The target is a methylated-DNA--protein-cysteine methyltransferase from Streblomastix strix, possibly shown as a single domain. Enzymes of this family repair alkylated DNA by moving the alkyl group onto one of their own cysteines.

Target: MKKYAVFDTPIGKLTAEEDNGSITKLRCVDNSGIIESNTQLFDRLRVWLADYFAGKKSTDNIPVKPSGTEFQLEVWDQLQQIKYGETKTYGEIAKNIAKKRGIDKMSAQAVGQASNRNPIALLIPCHRMVGADGIGGYGHGNSGIESKRTLLKLEGHSNL

The binder is a nanobody of 125 residues, which meets its target mainly through three loops, CDR1, CDR2 and CDR3. Both chains are numbered sequentially.

Starting design: QVQLVESGGGLVQAGGSLRLSCAASGRTSGLLAMGWFRQAPGKEREFVAAIYLKLGITYYADSVKGRFTISRDNAKNTVYLQMNSLKPEDTAVYYCAASSLIGSDIESPSEYDYWGQGTQVTVSS

This is the structural model for those sequences.
Amino acid sequence: MKKYAVFDTPIGKLTAEEDNGSITKLRCVDNSGIIESNTQLFDRLRVWLADYFAGKKSTDNIPVKPSGTEFQLEVWDQLQQIKYGETKTYGEIAKNIAKKRGIDKMSAQAVGQASNRNPIALLIPCHRMVGADGIGGYGHGNSGIESKRTLLKLEGHSNL
Amino acid sequence: QVQLVESGGGLVQAGGSLRLSCAASGRTSGLLAMGWFRQAPGKEREFVAAIYLKLGITYYADSVKGRFTISRDNAKNTVYLQMNSLKPEDTAVYYCAASSLIGSDIESPSEYDYWGQGTQVTVSS
């Protein structure tokens, strides 16, 4: 049974979806008509978000279970490996996937497209993936790229 | 625990300005946001403005947009409310509030853990 909560954050009101004890969505969508639930998982997420936006590393491992294609899931798994305060380029992520698959090349553009489809903002930290010569795109928050800049600034990257 | 002390209230003529201050003391390192609420006699406490302390992102009630400005001085653990173009309907006790939590609505009083004692603002016509 799916359950919902709304979290009013500096990058916008994020609607969370929980299913079977995992977060399945966390994103800025229309939340009119949503009936919110209180759950232990949403309580954990509330603390996680508060710590994050206060500029602290959260140590809680909030369980996530995104839905997507096999490739999308692989990209999102790579994004989860990027630690707080670090970044990776699209090309670096593409190379990691190619290496794991035993193939010569993987498209950085395809990685970027999969990252833009990330259903779980922040917990799958797609904001930490950047271009070789700039910040790159972001599909979350009220103002896309400006939300990405806000998140990177919070994590210590003032010049992106 | 956190203590909040408001200052800067008083009597002012319509069209005038006041600046409220709220100093936070105690265990302030966990604070996420601070804000201002107000309560006129016989009315419910209503949201005025809020600011996320780390990022500086601000929120305003529609009734005060363009007239009031919230700002912060993180070195002093203090937030300010600059109130311009004051109207008689702005007359209220103004309360500072602080939060260490993320809830569903930053404009809701239930999101705030700590409250000041309030400072009176009276706008004469």
């Amino acid at each position: 049974m799916k359950k919902y909560a709304v979290f009013d954050t500096p990058i916008g009101k994020l609607t969370a979806e929980e299913d079977n004890g995992s977060i399945t969505k966390l994103r800025c969508v229309d939340n009119s008509g949503i009936i919110e639930s209180n759950t232990q998982l949403f309580d954990r997420l509330r603390v996680w978000l508060a710590d994050y936006f206060a500029g602290k590393k959260s140590t809680d491992n909030i369980p996530v279970k995104p839905s997507g294609t096999e490739f999308q899931l692989e990209v999102w798994d790579q994004l989860q490996q990027i630690k707080y305060g670090e970044t990776k380029t699209y090309g670096e992520i593409a190379k990691n996937i190619a290496k794991k698959r035993g193939i010569d090349k993987m498209s950085a553009q395809a990685v970027g497209q999969a990252s833009n489809r990330n259903p779980i903002a922040l917990l799958i930290p797609c904001h930490r993936m950047v271009g070789a010569d700039g910040i790159g795109g972001y599909g979350h928050g009220n103002s896309g790229i400006e939300s990405k800049r806000t998140l990177l600034k919070l994590e210590g990257h003032s010049n992106l | 625990q956190v203590q909040l002390v408001e200052s800067g209230g008083g009597l002012v003529q319509a069209g005038g300005s006041l600046r409220l201050s709220c100093a936070a003391s105690g265990r302030t390192s966990g604070l996420l946001a601070m804000g201002w609420f107000r309560q006129a006699p016989g009315k419910e406490r209503e949201f005025v403005a809020a600011i996320y302390l780390k990022l500086g992102i601000t929120y305003y009630a529609d009734s005060v947009k363009g007239r009031f400005t919230i700002s912060r001085d993180n070195a002093k653990n203090t937030v300010y409310l600059q109130m311009n173009s004051l109207k008689p309907e702005d007359t209220a006790v103004y309360y500072c509030a602080a939060s260490s939590l993320i809830g569903s609505d930053i404009e809701s009083p239930s999101e705030y853990d700590y409250w000041g004692q309030g400072t009176q603002v009276t706008v004469s016509s």

The site on the target combines a strand (Y4 to D8), the loop after it (T9, P10), a helical face (R46, L49, A50, F53, A54) and a second loop (E36, S37, N38), with T150 and L154 at one edge. It therefore offers greasy patches alongside charged residues: D8 and E36 are acidic, R46 is basic. In the starting design, the binder's L32 and I102 cover the helical face, Y52, I57 and Y59 sit over D8 to P10, and residues 103 to 106 run beside the strand.

Each effect reported here rests on how a computer model rates an interface that is itself predicted; nothing has been measured. Each variant is compared with the baseline, the best design so far.

## Variant 1: positions 57 and 106

Is it true that I to L at position 57 (CDR2) together with I to E at position 106 (CDR3) would leave binding to the target unaffected?

Result: No, binding is predicted to drop sharply. In the baseline, I57 packs against the target's P10, while I106 lies against D8 and bonds to it through its backbone. The variant's own pose is too uncertain to read. A likely contributor is E106, which would bring negative charge towards acidic D8, but the two mutations are not separated. The baseline stays as it was.

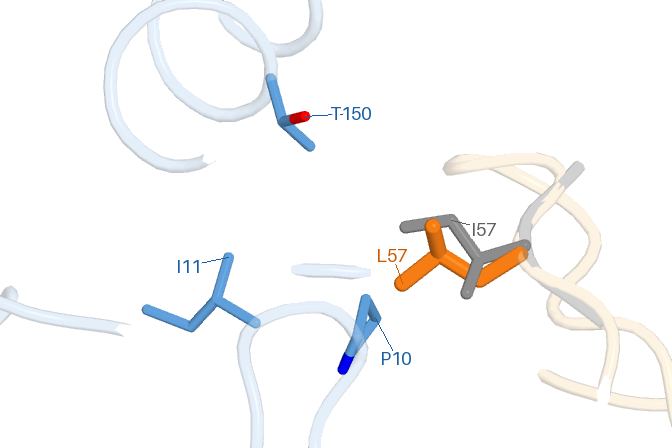
I to L at position 57, with the variant laid onto the earlier design's pose: old side chain gray, new one orange, and the target's P10, I11 and T150 blue. Each close-up shows one of several predicted models, with close polar atoms joined by dashes; the discussion ignores those that don't recur across predictions.

## Variant 2: position 106

Classify the effect of I to R at position 106 (CDR3) on binding to the target as increased, decreased, or unchanged.

Result: Increased, by prediction. The backbone hydrogen bond from residue 106 to the target's D8 remains, the isoleucine's packing on D8 goes, and the binder's Y59 gains a hydrogen bond to D8. Positive charge probably suits this acidic neighbor better than a greasy side chain does. R106 joins the baseline.

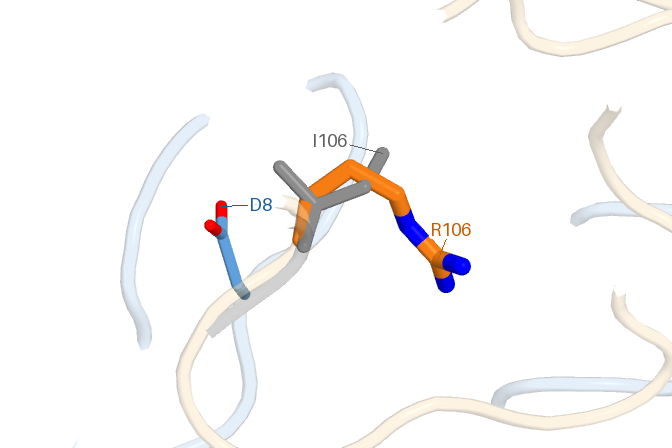
I to R at position 106, shown with the target's D8.

## Variant 3: position 104

Explain whether the S to R at position 104 (CDR3) variant gains or loses affinity for the target compared with the baseline.

Result: It is predicted to gain affinity. S104 packs only on the target's V6. R104 keeps that contact and adds packing and a salt bridge with E36, although L32 of the binder loses its packing on A50. The new pairing of opposite charges plausibly outweighs that loss. R104 is carried forward alongside R106.

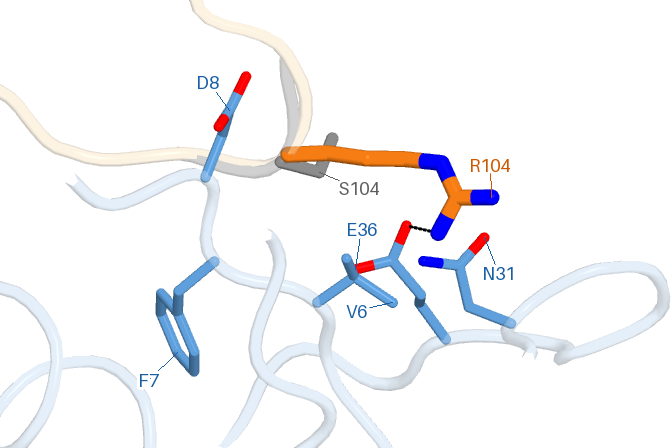
S to R at position 104, shown with the target's V6, F7, D8, N31 and E36.

## Variant 4: position 108

Would S to A at position 108 (CDR3) strengthen how the binder grips the target?

Result: No, predicted binding stays roughly where it was. Neither serine nor alanine makes a steady contact with the target here, which fits the lack of effect. The baseline keeps S108.

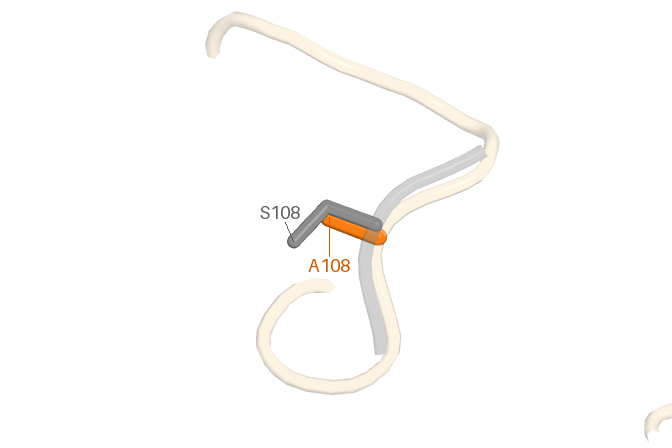
S to A at position 108, where no target residue is close enough to be drawn.

## Variant 5: position 104

Determine whether the R to H at position 104 (CDR3) variant retains, exceeds, or falls short of the binding of the baseline.

Result: It is predicted to fall short. H104 still packs on the target's V6, but a hydrogen bond to E36 replaces the arginine's salt bridge and packing there. Histidine is shorter and often uncharged, so it is probably a weaker partner for an acid. R104 stays.

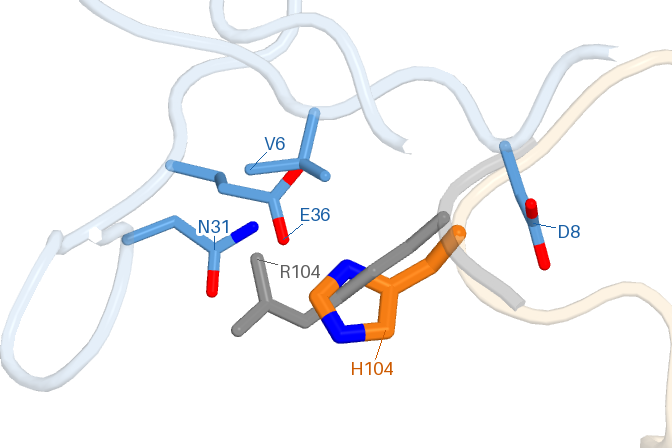
R to H at position 104, shown with the target's V6, D8, N31 and E36.

## Variant 6: position 57

Is it true that I to W at position 57 (CDR2) would leave binding to the target unaffected?

Result: No, binding is predicted to drop by a large margin. W57 still packs on the target's P10, as I57 does, but the binder's I102 loses its packing on F7. The tryptophan's bulk may disturb the fit, though these contacts alone do not account for so large a fall. I57 stays.

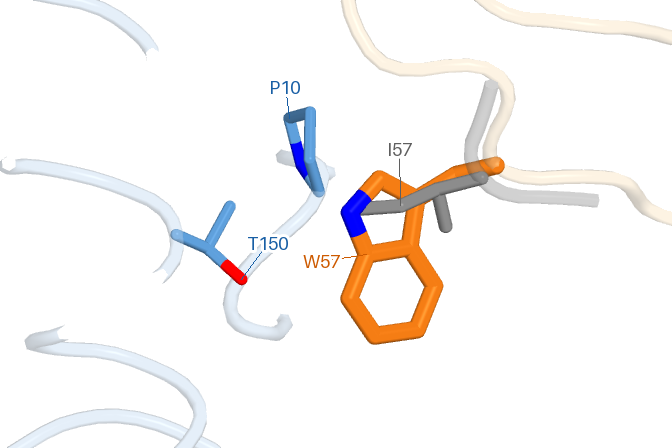
I to W at position 57, shown with the target's P10 and T150.

## Variant 7: position 32

Classify the effect of L to V at position 32 (CDR1) on binding to the target as increased, decreased, or unchanged.

Result: Decreased, by prediction. V32 keeps the leucine's packing on the target's F53 and A54, while the backbone hydrogen bond from the binder's I102 to R46 disappears. Valine is smaller, so it probably fills this greasy patch less well. L32 stays.

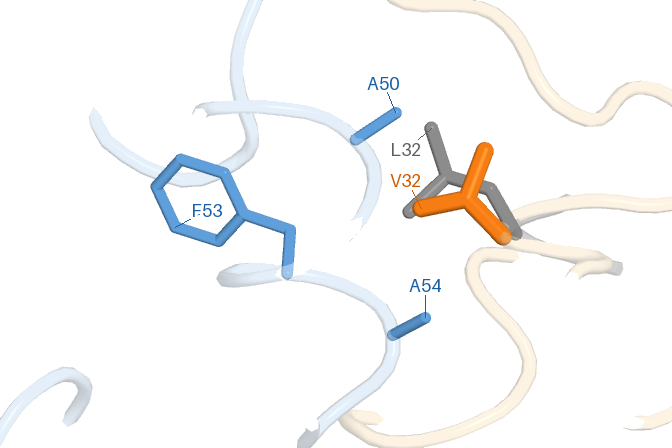
L to V at position 32, shown with the target's A50, F53 and A54.

## Variant 8: position 100

Explain whether the S to V at position 100 (CDR3) variant gains or loses affinity for the target compared with the baseline.

Result: It is predicted to lose affinity. Residue 100 only grazes the target's A50, before and after. The changes lie elsewhere in the binder: Y52 no longer packs on T9, I57 no longer packs on P10, and Y59 loses its hydrogen bond to the backbone of T9, while I102 gains packing on T9. The contacts do not show why a mutation at position 100 should have these distant effects. S100 stays.

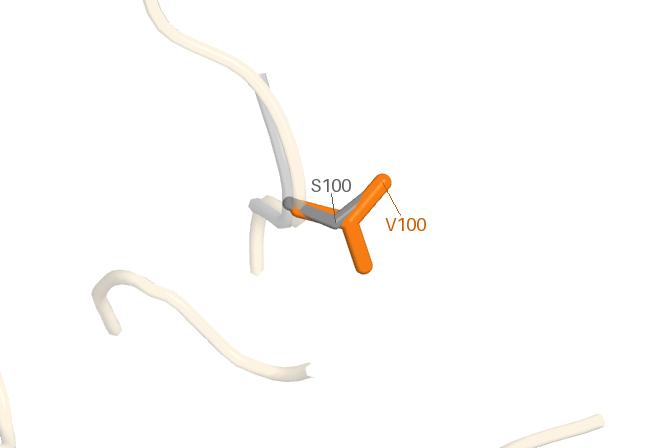
S to V at position 100, where no target residue is close enough to be drawn.

## Variant 9: position 31

Would L to I at position 31 (CDR1) strengthen how the binder grips the target?

Result: No, predicted binding stays roughly where it was. L31 makes only a marginal contact with the target's A54, and I31 makes no steady one. Little is lost, and the two side chains are alike in size and greasiness. The baseline keeps L31.

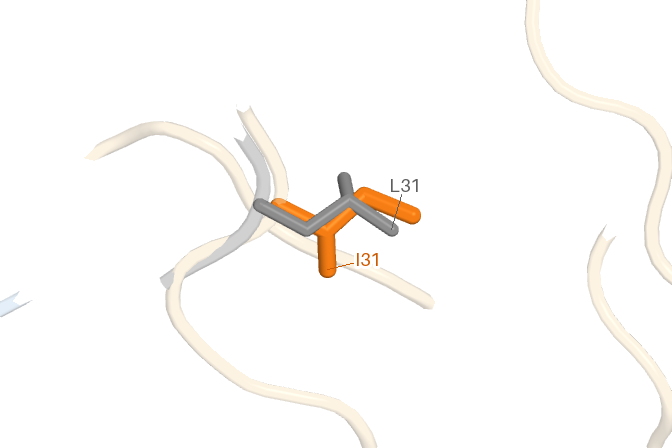
L to I at position 31, where no target residue is close enough to be drawn.

## Variant 10: position 104

Determine whether the R to G at position 104 (CDR3) variant retains, exceeds, or falls short of the binding of the baseline.

Result: It is predicted to fall short. G104 merely brushes the target's V6, F7, D8 and K13, and the arginine's salt bridge with E36 is gone. The binder's I102 gains packing on F53, apparently not enough to compensate. With no side chain, glycine has nothing to offer the acid. R104 stays.

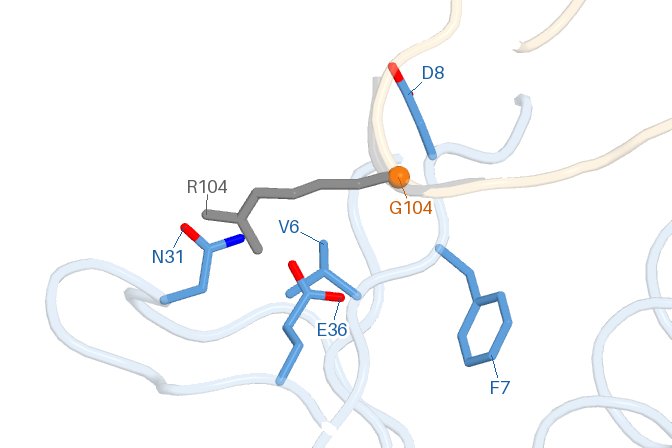
R to G at position 104, shown with the target's V6, F7, D8, N31 and E36.

## Variant 11: positions 101 and 103

Is it true that L to R at position 101 together with G to Y at position 103 (both CDR3) would leave binding to the target unaffected?

Result: No, binding is predicted to rise. L101 has no steady target contact, whereas R101 packs on the target's R46 despite their like charges. Y103 keeps the glycine's backbone-to-backbone hydrogen bond with D8. Around them, the binder's L32 regains A50 and I102 picks up T9 and R46 but leaves A50, while K54 loses G55 and R104 loses V6. The added packing may help, but the pair cannot be split into separate contributions. Both mutations join R104 and R106 in the baseline.

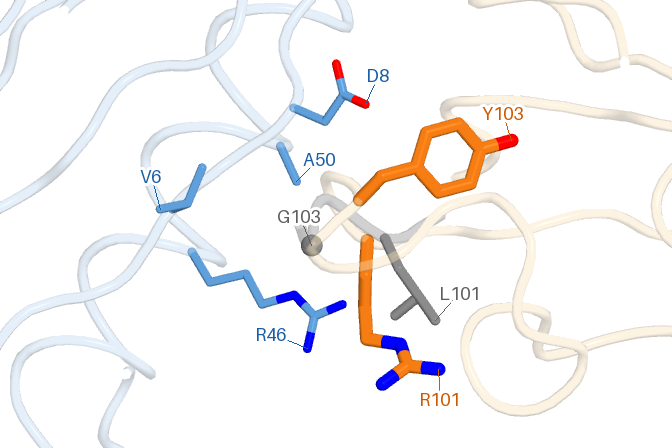
L to R at position 101 and G to Y at position 103, shown with the target's V6, D8, R46 and A50.

## Variant 12: position 52

Classify the effect of Y to N at position 52 (CDR2) on binding to the target as increased, decreased, or unchanged.

Result: Decreased, and by a large predicted margin. Y52 bonds through its side chain to the backbone of the target's D8 and packs on T9 and P10. N52 keeps only the P10 packing, and the binder's Y59 also loses its hydrogen bond to the backbone of T9. Asparagine is polar but small and lacks the aromatic ring, so it probably cannot replace both roles. Y52 stays.

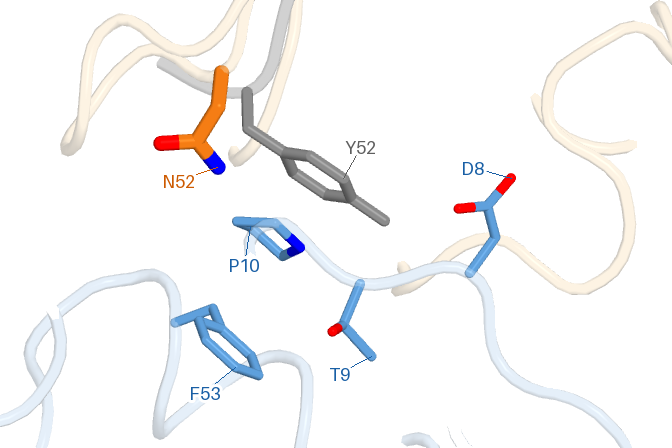
Y to N at position 52, shown with the target's D8, T9, P10 and F53.

## Variant 13: position 104

Explain whether the R to M at position 104 (CDR3) variant gains or loses affinity for the target compared with the baseline.

Result: It is predicted to lose a great deal of affinity. In the current baseline, R104 packs on the target's F7 and R46, forms a salt bridge with E36, and hydrogen-bonds to N38 and the backbone of S37. M104 packs on V6, F7 and R46, and the binder's I102 gains A50, but every polar link from residue 104 is lost. Methionine is long yet uncharged, which suggests that length and greasiness cannot stand in for the charge. R104 stays.

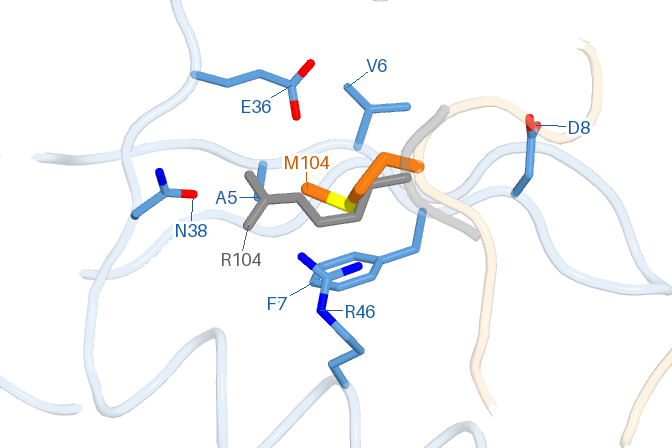
R to M at position 104, shown with the target's A5, V6, F7, D8, E36, N38 and R46.

## Variant 14: position 101

Would R to K at position 101 (CDR3) strengthen how the binder grips the target?

Result: No, predicted binding stays roughly where it was. K101 packs on the target's R46 just as R101 does, with like charges still close. Both side chains are long and positive, which fits the even outcome. The baseline keeps R101.

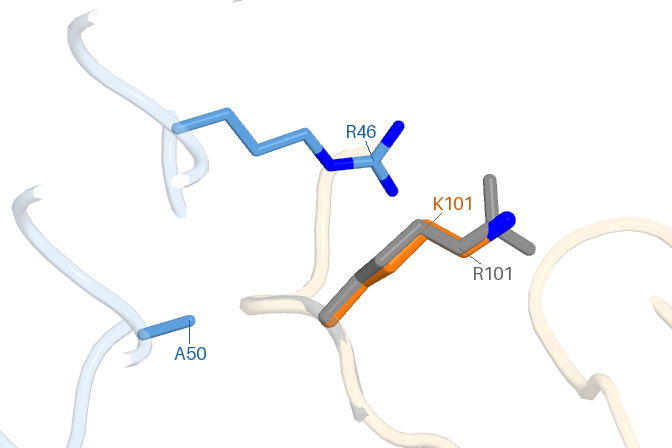
R to K at position 101, shown with the target's R46 and A50.

## Variant 15: position 104

Determine whether the R to F at position 104 (CDR3) variant retains, exceeds, or falls short of the binding of the baseline.

Result: It is predicted to fall far short. The variant's pose is too uncertain to say what F104 touches. Phenylalanine has no charge to pair with the target's E36, so the arginine's salt bridge cannot form, a probable part of the loss. R104 stays.

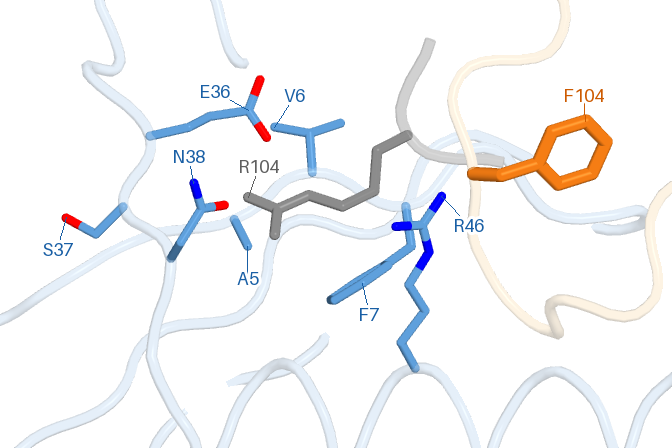
R to F at position 104, with the variant laid onto the earlier design's pose, shown with the target's A5, V6, F7, E36, S37, N38 and R46.

## Variant 16: positions 32 and 100

Is it true that L to Q at position 32 (CDR1) together with S to R at position 100 (CDR3) would leave binding to the target unaffected?

Result: No, binding is predicted to drop sharply. L32 packs on the target's A50, F53 and A54; Q32 only skims them. Residue 100 makes slight contact with A50 either way, and the binder's I102 gains A50 but loses F7. A polar side chain probably suits the greasy patch poorly, though the share of each mutation is unknown. The baseline is unchanged.

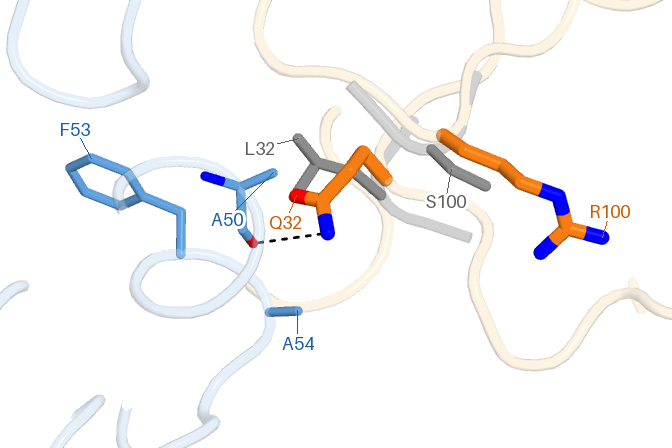
L to Q at position 32 and S to R at position 100, shown with the target's A50, F53 and A54.

## Variant 17: position 111

Classify the effect of E to R at position 111 (CDR3) on binding to the target as increased, decreased, or unchanged.

Result: Decreased, and by a large predicted margin. E111 forms a salt bridge with the target's R46. The variant's pose is not reliable enough to read, but arginine reverses the charge, so attraction would probably give way to repulsion. E111 stays.

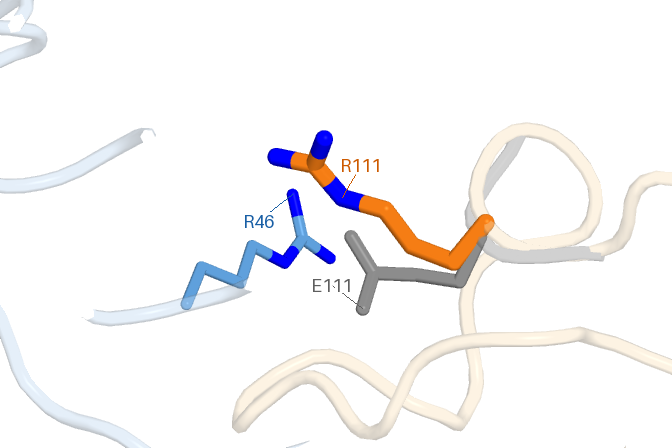
E to R at position 111, with the variant laid onto the earlier design's pose, shown with the target's R46.

## Variant 18: position 106

Explain whether the R to K at position 106 (CDR3) variant gains or loses affinity for the target compared with the baseline.

Result: Neither; affinity is predicted to be conserved. K106 keeps the arginine's salt bridge with the target's D8, and the binder's Y59 gains a hydrogen bond to D8. Either positive side chain appears to satisfy the acid. The baseline keeps R106.

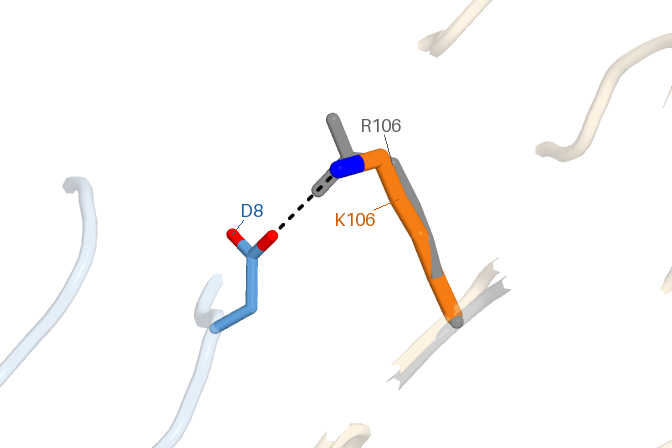
R to K at position 106, shown with the target's D8.

## The best design and its lessons

The overall best is the starting design with four mutations: L to R at position 101, G to Y at 103, S to R at 104 and I to R at 106. It is predicted to bind far better than the start.

Final design: QVQLVESGGGLVQAGGSLRLSCAASGRTSGLLAMGWFRQAPGKEREFVAAIYLKLGITYYADSVKGRFTISRDNAKNTVYLQMNSLKPEDTAVYYCAASSRIYRDRESPSEYDYWGQGTQVTVSS

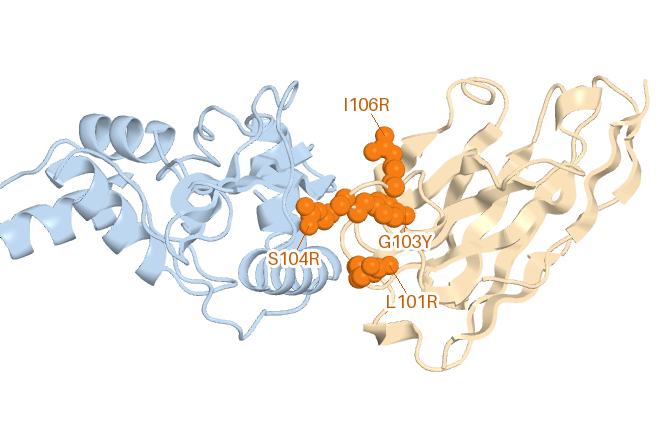
The whole final complex, with the target pale blue, the binder pale orange, and the side chains that differ from the start as orange spheres.

What does this target want from a binder? The predictions favor matching its charges first. Position 104 wants arginine, facing E36: serine, histidine, glycine, methionine and phenylalanine all rank lower. Position 106 wants a positive side chain beside D8, and arginine and lysine do equally well. Glutamate there is best avoided, though it was tried only alongside another mutation. Position 111 favors glutamate, opposite R46, over arginine.

The greasy and aromatic contacts matter too. Position 32 favors leucine against A50, F53 and A54; valine is worse, and glutamine did badly as part of a pair. Position 52 favors tyrosine over asparagine, for both its packing and its hydrogen bond. Position 57 favors isoleucine over bulky tryptophan. I102 touches much of the site but was never varied, so its importance is only suggested.

Some lessons stay open. R101 and Y103 arrived together, so neither can claim the gain, though lysine serves as well as arginine at 101. Serine is preferred to valine at 100 for reasons the contacts do not reveal. Positions 31 and 108 tolerate the small changes tried, and offer little grip on the target.